Student: The target is a response regulatory domain-containing protein from a Dehalococcoidia bacterium, with this sequence: MQEQRRVLVVGRDTDDMDTVTSTLEGSGYSVTGTLHDDIAIDLAASSEFDAILMADMTQKERTELRGEVLRKQPKIKVVQAEGPESVLTLLKQALR

The binder is a nanobody, numbered sequentially rather than by an antibody scheme, and it starts as: EVQLVESGGGLVQAGGSLRLSCVASGILIRDRPMAWYRQPPGNERDWVATIEGKKTYYADSVKGRFTVSRDNAKNTLYLQMNSLEPEDTATYYCWDYESKIWGQGTLVTVSS

Where do they meet?

Tutor: The structures and binding effects here are all computed estimates, untested by experiment. The site centres on target residues Thr32 to His36 and the following helix, which presents hydrophobic Ile39 and Leu43 beside acidic Asp38 and Asp42. The nanobody reaches it with all three CDR loops and with framework residues, including Tyr37, Trp47 and Asp60.

Student: Round one is E52G, in CDR2. Does this variant bind less well than the starting design?

Tutor: Yes, it is predicted to bind far less well. Glu52 hydrogen-bonds to the target's Thr34 and Leu35 backbone, and rests against Thr34, His36 and Ile39. Glycine has no side chain to do this, and no reliable binding arrangement emerges. The starting design remains the incumbent, our best so far.

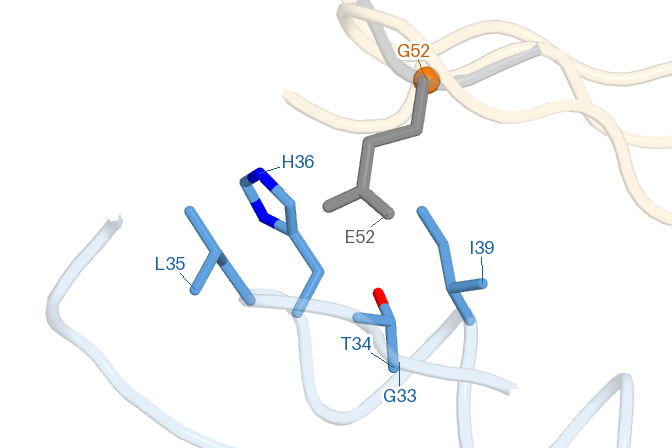
E52G is laid onto the earlier design's pose, with the old side chain gray, the new residue orange, and target residues including Thr34, Leu35 and Ile39 blue. Here and below, any dashes link polar atoms that lie close in one sampled model; the text follows the consensus of the predictions, so the two can differ.

Student: How does S99L, in CDR3, stack up against the incumbent?

Tutor: Ahead of it in predicted binding, so Leu99 is kept. Neither serine nor leucine here makes lasting contact with the target, so the contacts don't explain the gain.

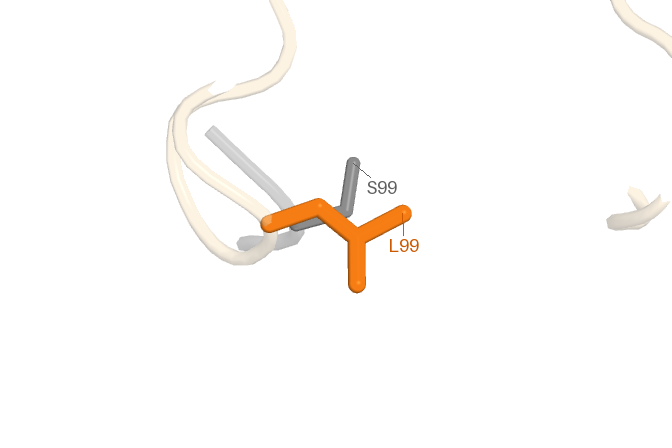
S99L is shown with no target residue near enough to draw.

Student: After Y57D, in CDR2, does the nanobody bind more or less avidly?

Tutor: Far less avidly, the prediction says. Tyr57 lies against the target's Thr32, Ile39 and Leu43 and hydrogen-bonds to the Gly33 backbone. Aspartate retains only the Leu43 contact, and a short, charged group probably suits this largely nonpolar patch poorly.

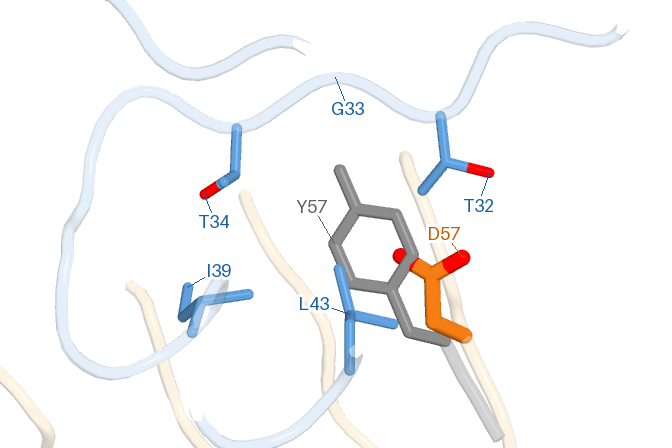
Y57D is shown with target Thr32, Gly33, Ile39 and Leu43.

Student: Is P33L, in CDR1, together with E52I a neutral change?

Tutor: No, it is predicted to be very detrimental. Pro33 sits against the target's His36, while the incumbent's Glu52 hydrogen-bonds to target Thr34, His36 and the Leu35 backbone. The variant cannot be placed with confidence. Isoleucine's side chain can't form those bonds, but either edit could contribute.

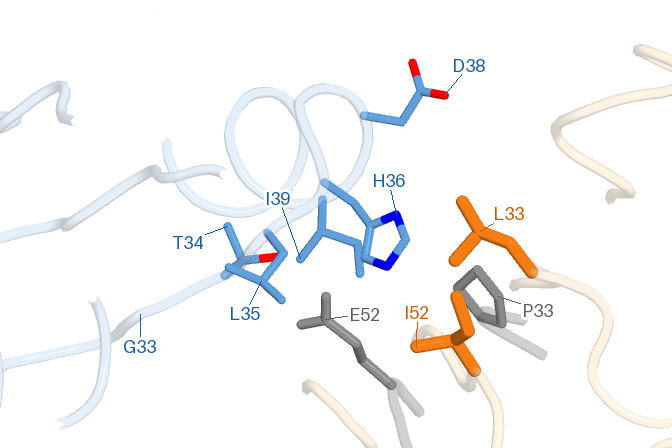
P33L and E52I appear beside target Thr34, His36 and Ile39.

Student: Does a variant with E52Q and Y57F bind less well than the incumbent?

Tutor: Yes, far less well in the model. Gln52 keeps the hydrogen bond to target Thr34 and contact with Ile39, but loses the bonds to His36 and the Leu35 backbone, along with the packing against Thr34. Phe57 keeps the ring contacts but loses the bond to target Gly33. This round alone can't divide the blame.

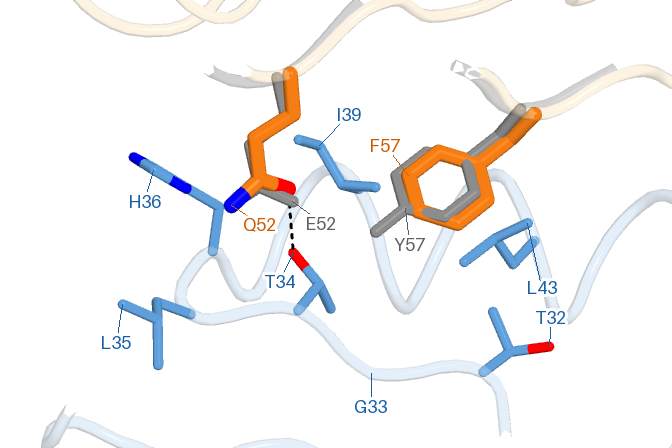
E52Q and Y57F are shown with target Thr32 through His36, Ile39 and Leu43.

Student: How does E98D, in CDR3, compare with the incumbent?

Tutor: It comes out ahead in predicted binding and is carried forward with Leu99. Glu98 only grazes the target's His36, whereas Asp98 hydrogen-bonds to it, and binder Tyr97 now touches that histidine too. The shorter side chain may position its carboxylate better.

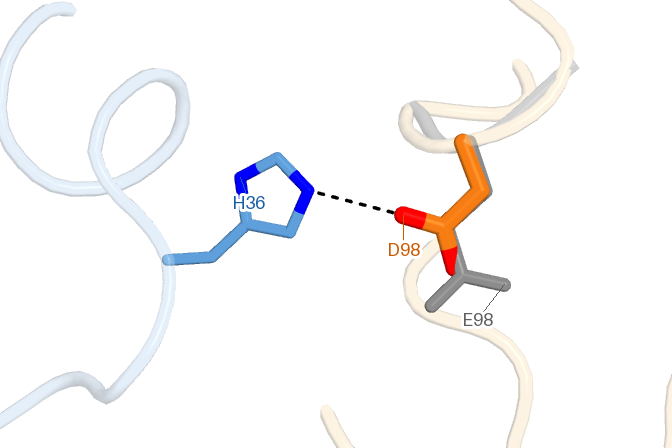
E98D is shown beside target His36.

Student: After A59L, in CDR2, is binding more or less avid?

Tutor: Apparently neither; predicted binding is about unchanged, and Ala59 stays. Both residues merely brush the target's Ser46, so the extra bulk finds little to do. Binder Asp60 loses its backbone hydrogen bond to target Ser46 and its packing against Ser47, without evident net cost.

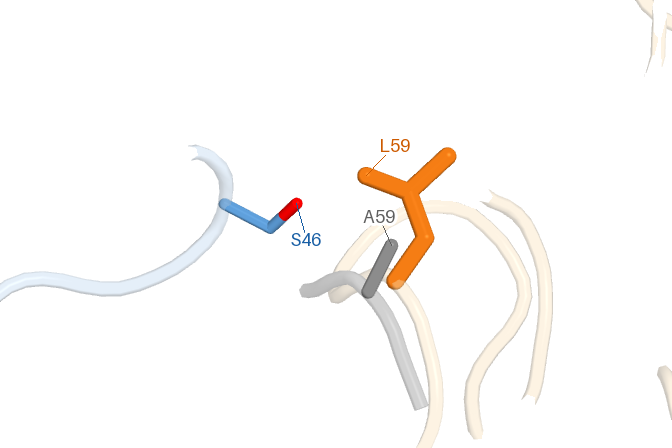
A59L is shown beside target Ser46.

Student: Is L28S, in CDR1, combined with Y57F neutral for binding?

Tutor: No, the pair is predicted to be beneficial, and both edits join the incumbent. Position 28 has no stable target contact before or after. Phe57 gives up the hydrogen bond to target Gly33 but still covers Thr32, Ile39 and Leu43. These contacts don't explain the gain, and neither edit can be credited alone. The hydroxyl does look dispensable, which suggests that E52Q was the trouble in the earlier pairing.

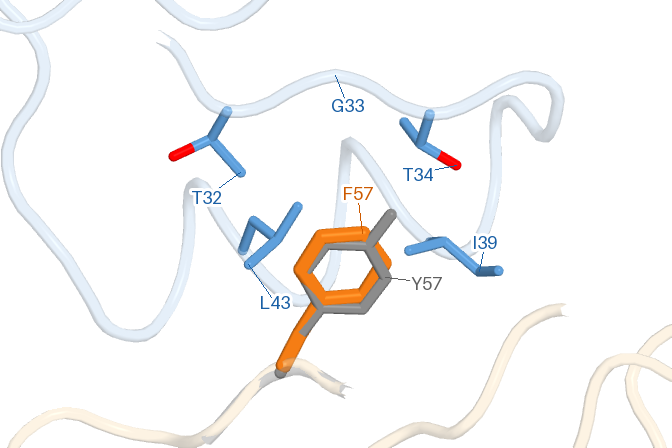
Y57F appears with target Thr32, Gly33, Ile39 and Leu43.

Student: Does the F57H variant bind less well than this new incumbent?

Tutor: Yes, it is expected to bind less well. Histidine keeps contact with the target's Leu43 but loses Thr32 and Ile39. Its ring is smaller and more polar, so aromatic character alone seems insufficient.

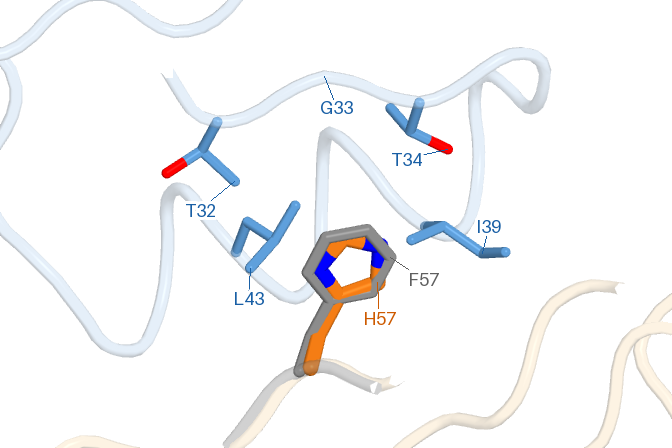
F57H is shown with target Thr32, Ile39 and Leu43.

Student: How does F57L stack up?

Tutor: Far behind the incumbent in predicted binding. Leucine also touches only Leu43 of the target patch that phenylalanine covers. It is hydrophobic, but apparently lacks the reach and broad, flat face needed to span that surface.

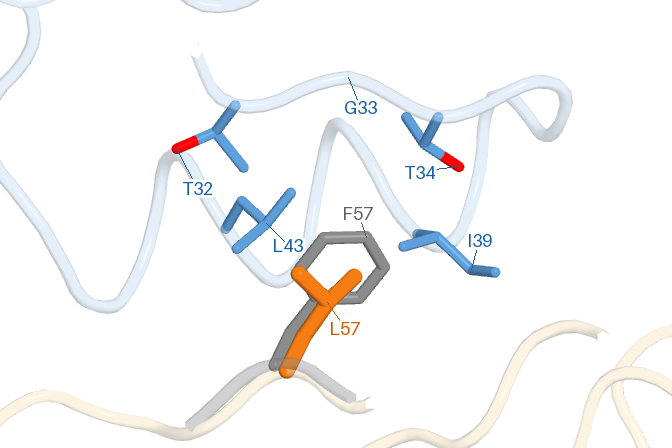
F57L is shown with target Thr32, Ile39 and Leu43.

Student: After Y97D, in CDR3, does the nanobody bind more or less avidly?

Tutor: Much less avidly, by the prediction. Tyr97 rests against the target's Asp38 and Ile39 and hydrogen-bonds to Asp42. With aspartate, the model settles on no convincing complex. Losing the ring while bringing a negative charge toward those acidic residues is a plausible cause.

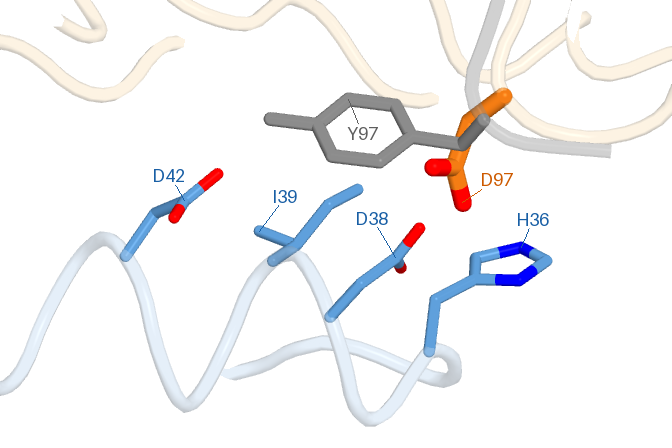
Y97D appears with target Asp38, Ile39 and Asp42.

Student: Is K55R with F57H, both in CDR2, a neutral change?

Tutor: No, it is computed to be detrimental. Lys55 hydrogen-bonds to the target's Gly33 backbone, while Arg55 instead forms a salt bridge with target Asp18. His57 again loses target Thr32 and Ile39, keeping Leu43. Since F57H also falls behind alone, the new salt bridge seems unable to compensate for it.

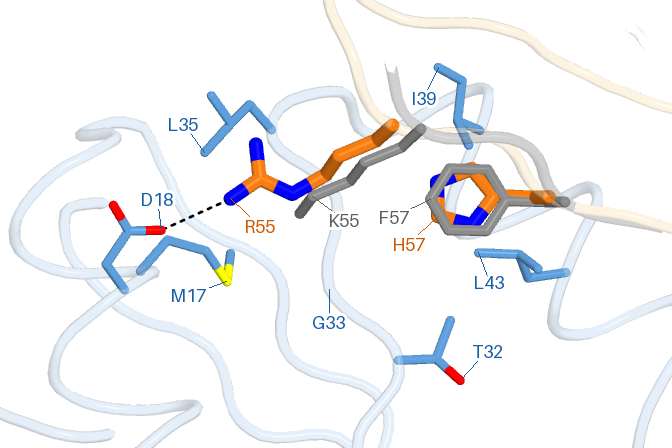
K55R and F57H are shown with target Asp18, Thr32, Gly33, Ile39 and Leu43.

Student: Does the Y97S variant bind less well than the incumbent?

Tutor: Yes, predicted binding is far weaker. Serine hydrogen-bonds to target Asp38, and binder Glu52 gains a bond to target His36, but tyrosine's packing and its bond to target Asp42 are gone. Serine is uncharged, so losing the tyrosine seems costly even without charge repulsion.

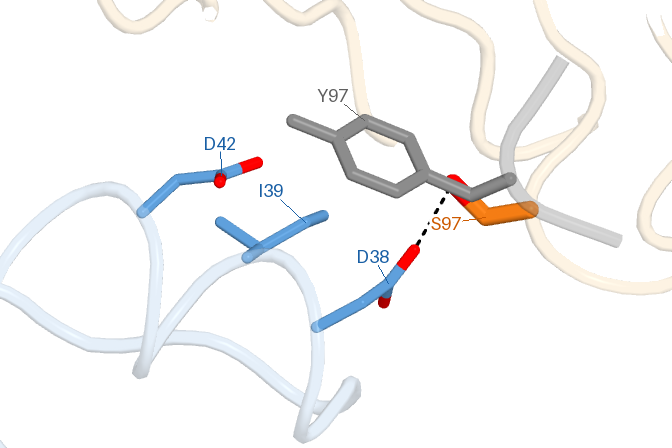
Y97S appears with target Asp38, Ile39 and Asp42.

Student: Where does F57Q stand against the incumbent?

Tutor: Far behind it in modelled binding. Glutamine holds on to the target's Leu43 but loses Thr32 and Ile39. A flexible chain ending in a polar amide is probably a poor substitute for a rigid, nonpolar ring.

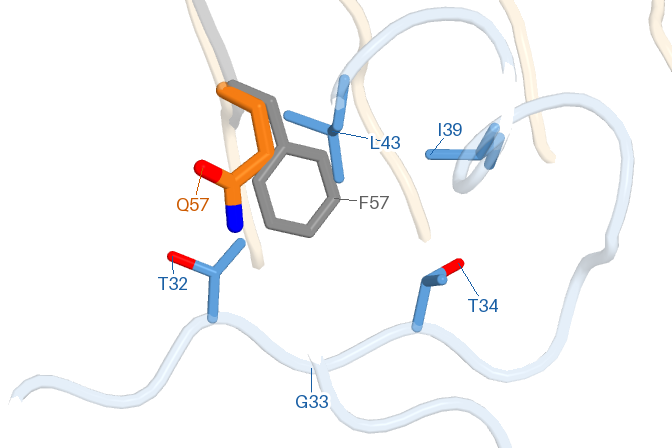
F57Q is shown with target Thr32, Ile39 and Leu43.

Student: After D98H and K100I together in CDR3, is binding more or less avid?

Tutor: Far less avid, according to the prediction. Lys100 forms a salt bridge with the target's Asp38, while isoleucine makes no persistent contact. Asp98 only skims target His36 in this incumbent, so its earlier hydrogen bond looks fragile, and His98 does no more. The lost salt bridge is the likelier cause, though the edits aren't separated.

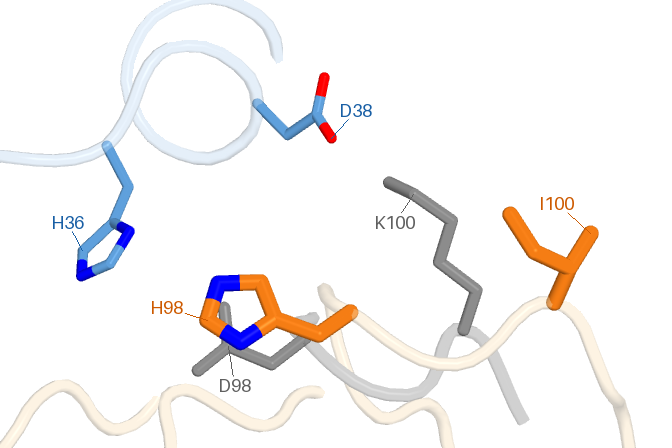
D98H and K100I appear beside target His36 and Asp38.

Student: Is E52H neutral as far as binding goes?

Tutor: No, it is predicted to be detrimental. Histidine lies against the target's His36 and Ile39, but lacks glutamate's hydrogen bonds to Thr34 and the Leu35 backbone. Filling the space apparently doesn't replace those polar links.

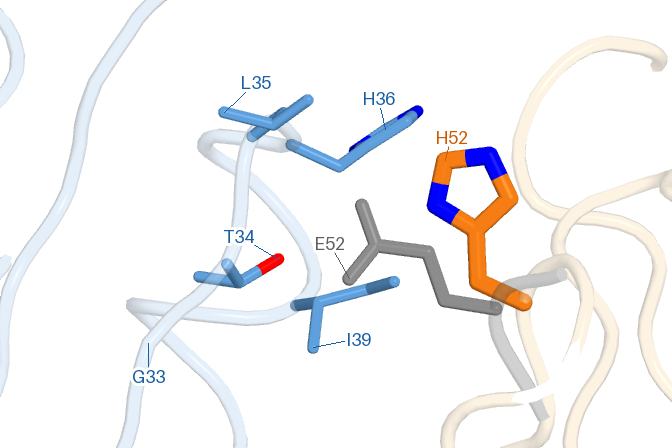
E52H is shown with target Thr34, Leu35, His36 and Ile39.

Student: Does the P33R variant bind less well than the incumbent?

Tutor: Yes, far less well in the model. Arginine keeps proline's contact with target His36 and adds a salt bridge to Asp38. Elsewhere, binder Glu52, Tyr58 and Asp60 gain polar links to target His36, Ser47 and Arg6, respectively. However, Glu52 loses its packing against target Thr34 and its bond to the Leu35 backbone, and Asp60 loses its backbone bond to target Ser46. The bulky arginine may shift the interface in a way that the new contacts cannot repay.

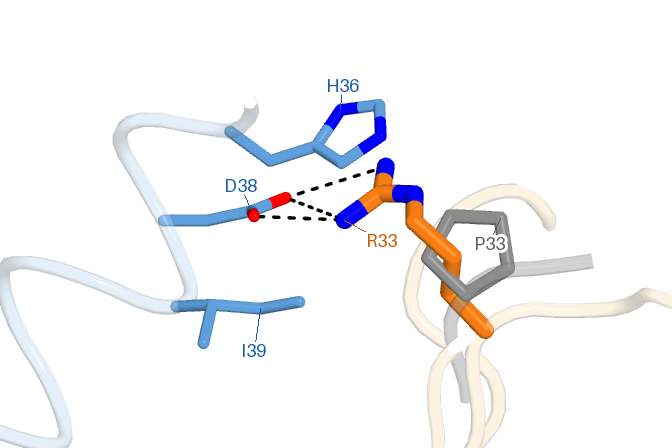
P33R appears with target His36, Asp38 and Ile39.

Student: How does K100R stack up?

Tutor: Roughly level in predicted binding, so Lys100 stays. Arginine preserves the salt bridge with target Asp38, suggesting that the positive charge matters more than the group carrying it.

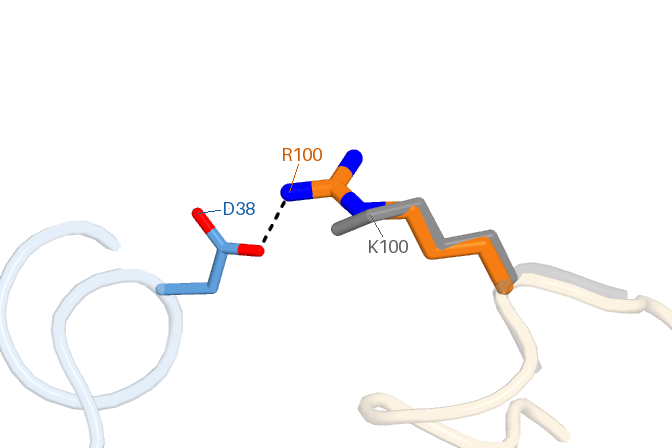
K100R is shown beside target Asp38.

Student: After Y97R, does the nanobody bind more or less avidly?

Tutor: Far less avidly, the model suggests. Tyrosine's fit against target Asp38, Ile39 and Asp42 gives way to a complex too uncertain to interpret. A positive charge might seem suited to those aspartates, but it apparently cannot replace the ring and its hydroxyl.

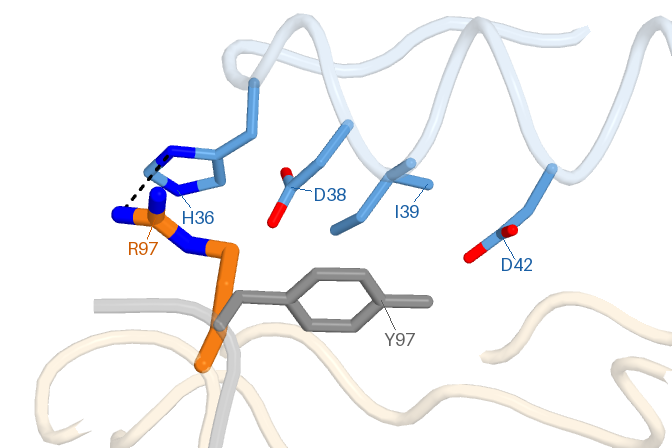
Y97R appears with target Asp38, Ile39 and Asp42.

Student: Which design is best overall?

Tutor: The one carrying L28S, Y57F, E98D and S99L. It is predicted to bind far better than the start, and its interface is modelled with confidence. Its sequence is: EVQLVESGGGLVQAGGSLRLSCVASGISIRDRPMAWYRQPPGNERDWVATIEGKKTFYADSVKGRFTVSRDNAKNTLYLQMNSLEPEDTATYYCWDYDLKIWGQGTLVTVSS

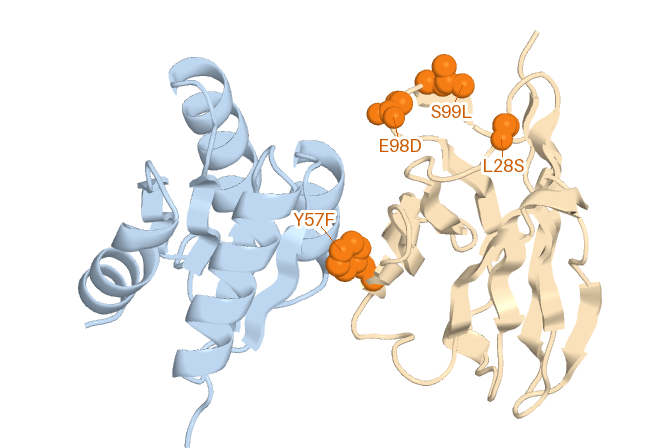
The whole final complex shows the target in pale blue and the binder in pale orange, with side chains that differ from the start as orange spheres.

Student: What does this target want from a binder?

Tutor: The predictions favor large aromatic side chains at binder positions 57 and 97. Phenylalanine at 57 spans the target's Thr32, Ile39 and Leu43, as tyrosine does, while histidine, leucine, glutamine and aspartate cover less. Tyrosine at 97 combines packing against target Asp38 and Ile39 with a hydrogen bond to Asp42, and aspartate, serine and arginine all fall far short.

Around those rings, they favor glutamate at 52 to bond with the target's Thr34 and Leu35 backbone, lysine or arginine at 100 to pair with target Asp38, and compact proline at 33 against target His36. Binder Asp98 and Leu99 are also preferred, and Ser28 comes along with Phe57, though none of those three holds a firm contact in the final complex. Binder Tyr37, Trp47, Thr50 and Asp60 line the target helix and the adjoining Ser47, but are never edited, so their preferences are unknown.

The predictions argue against shrinking or removing the rings, giving up Glu52's hydrogen bonds and, less certainly, removing the charge at 100. They also discourage adding a salt bridge at the expense of the existing fit.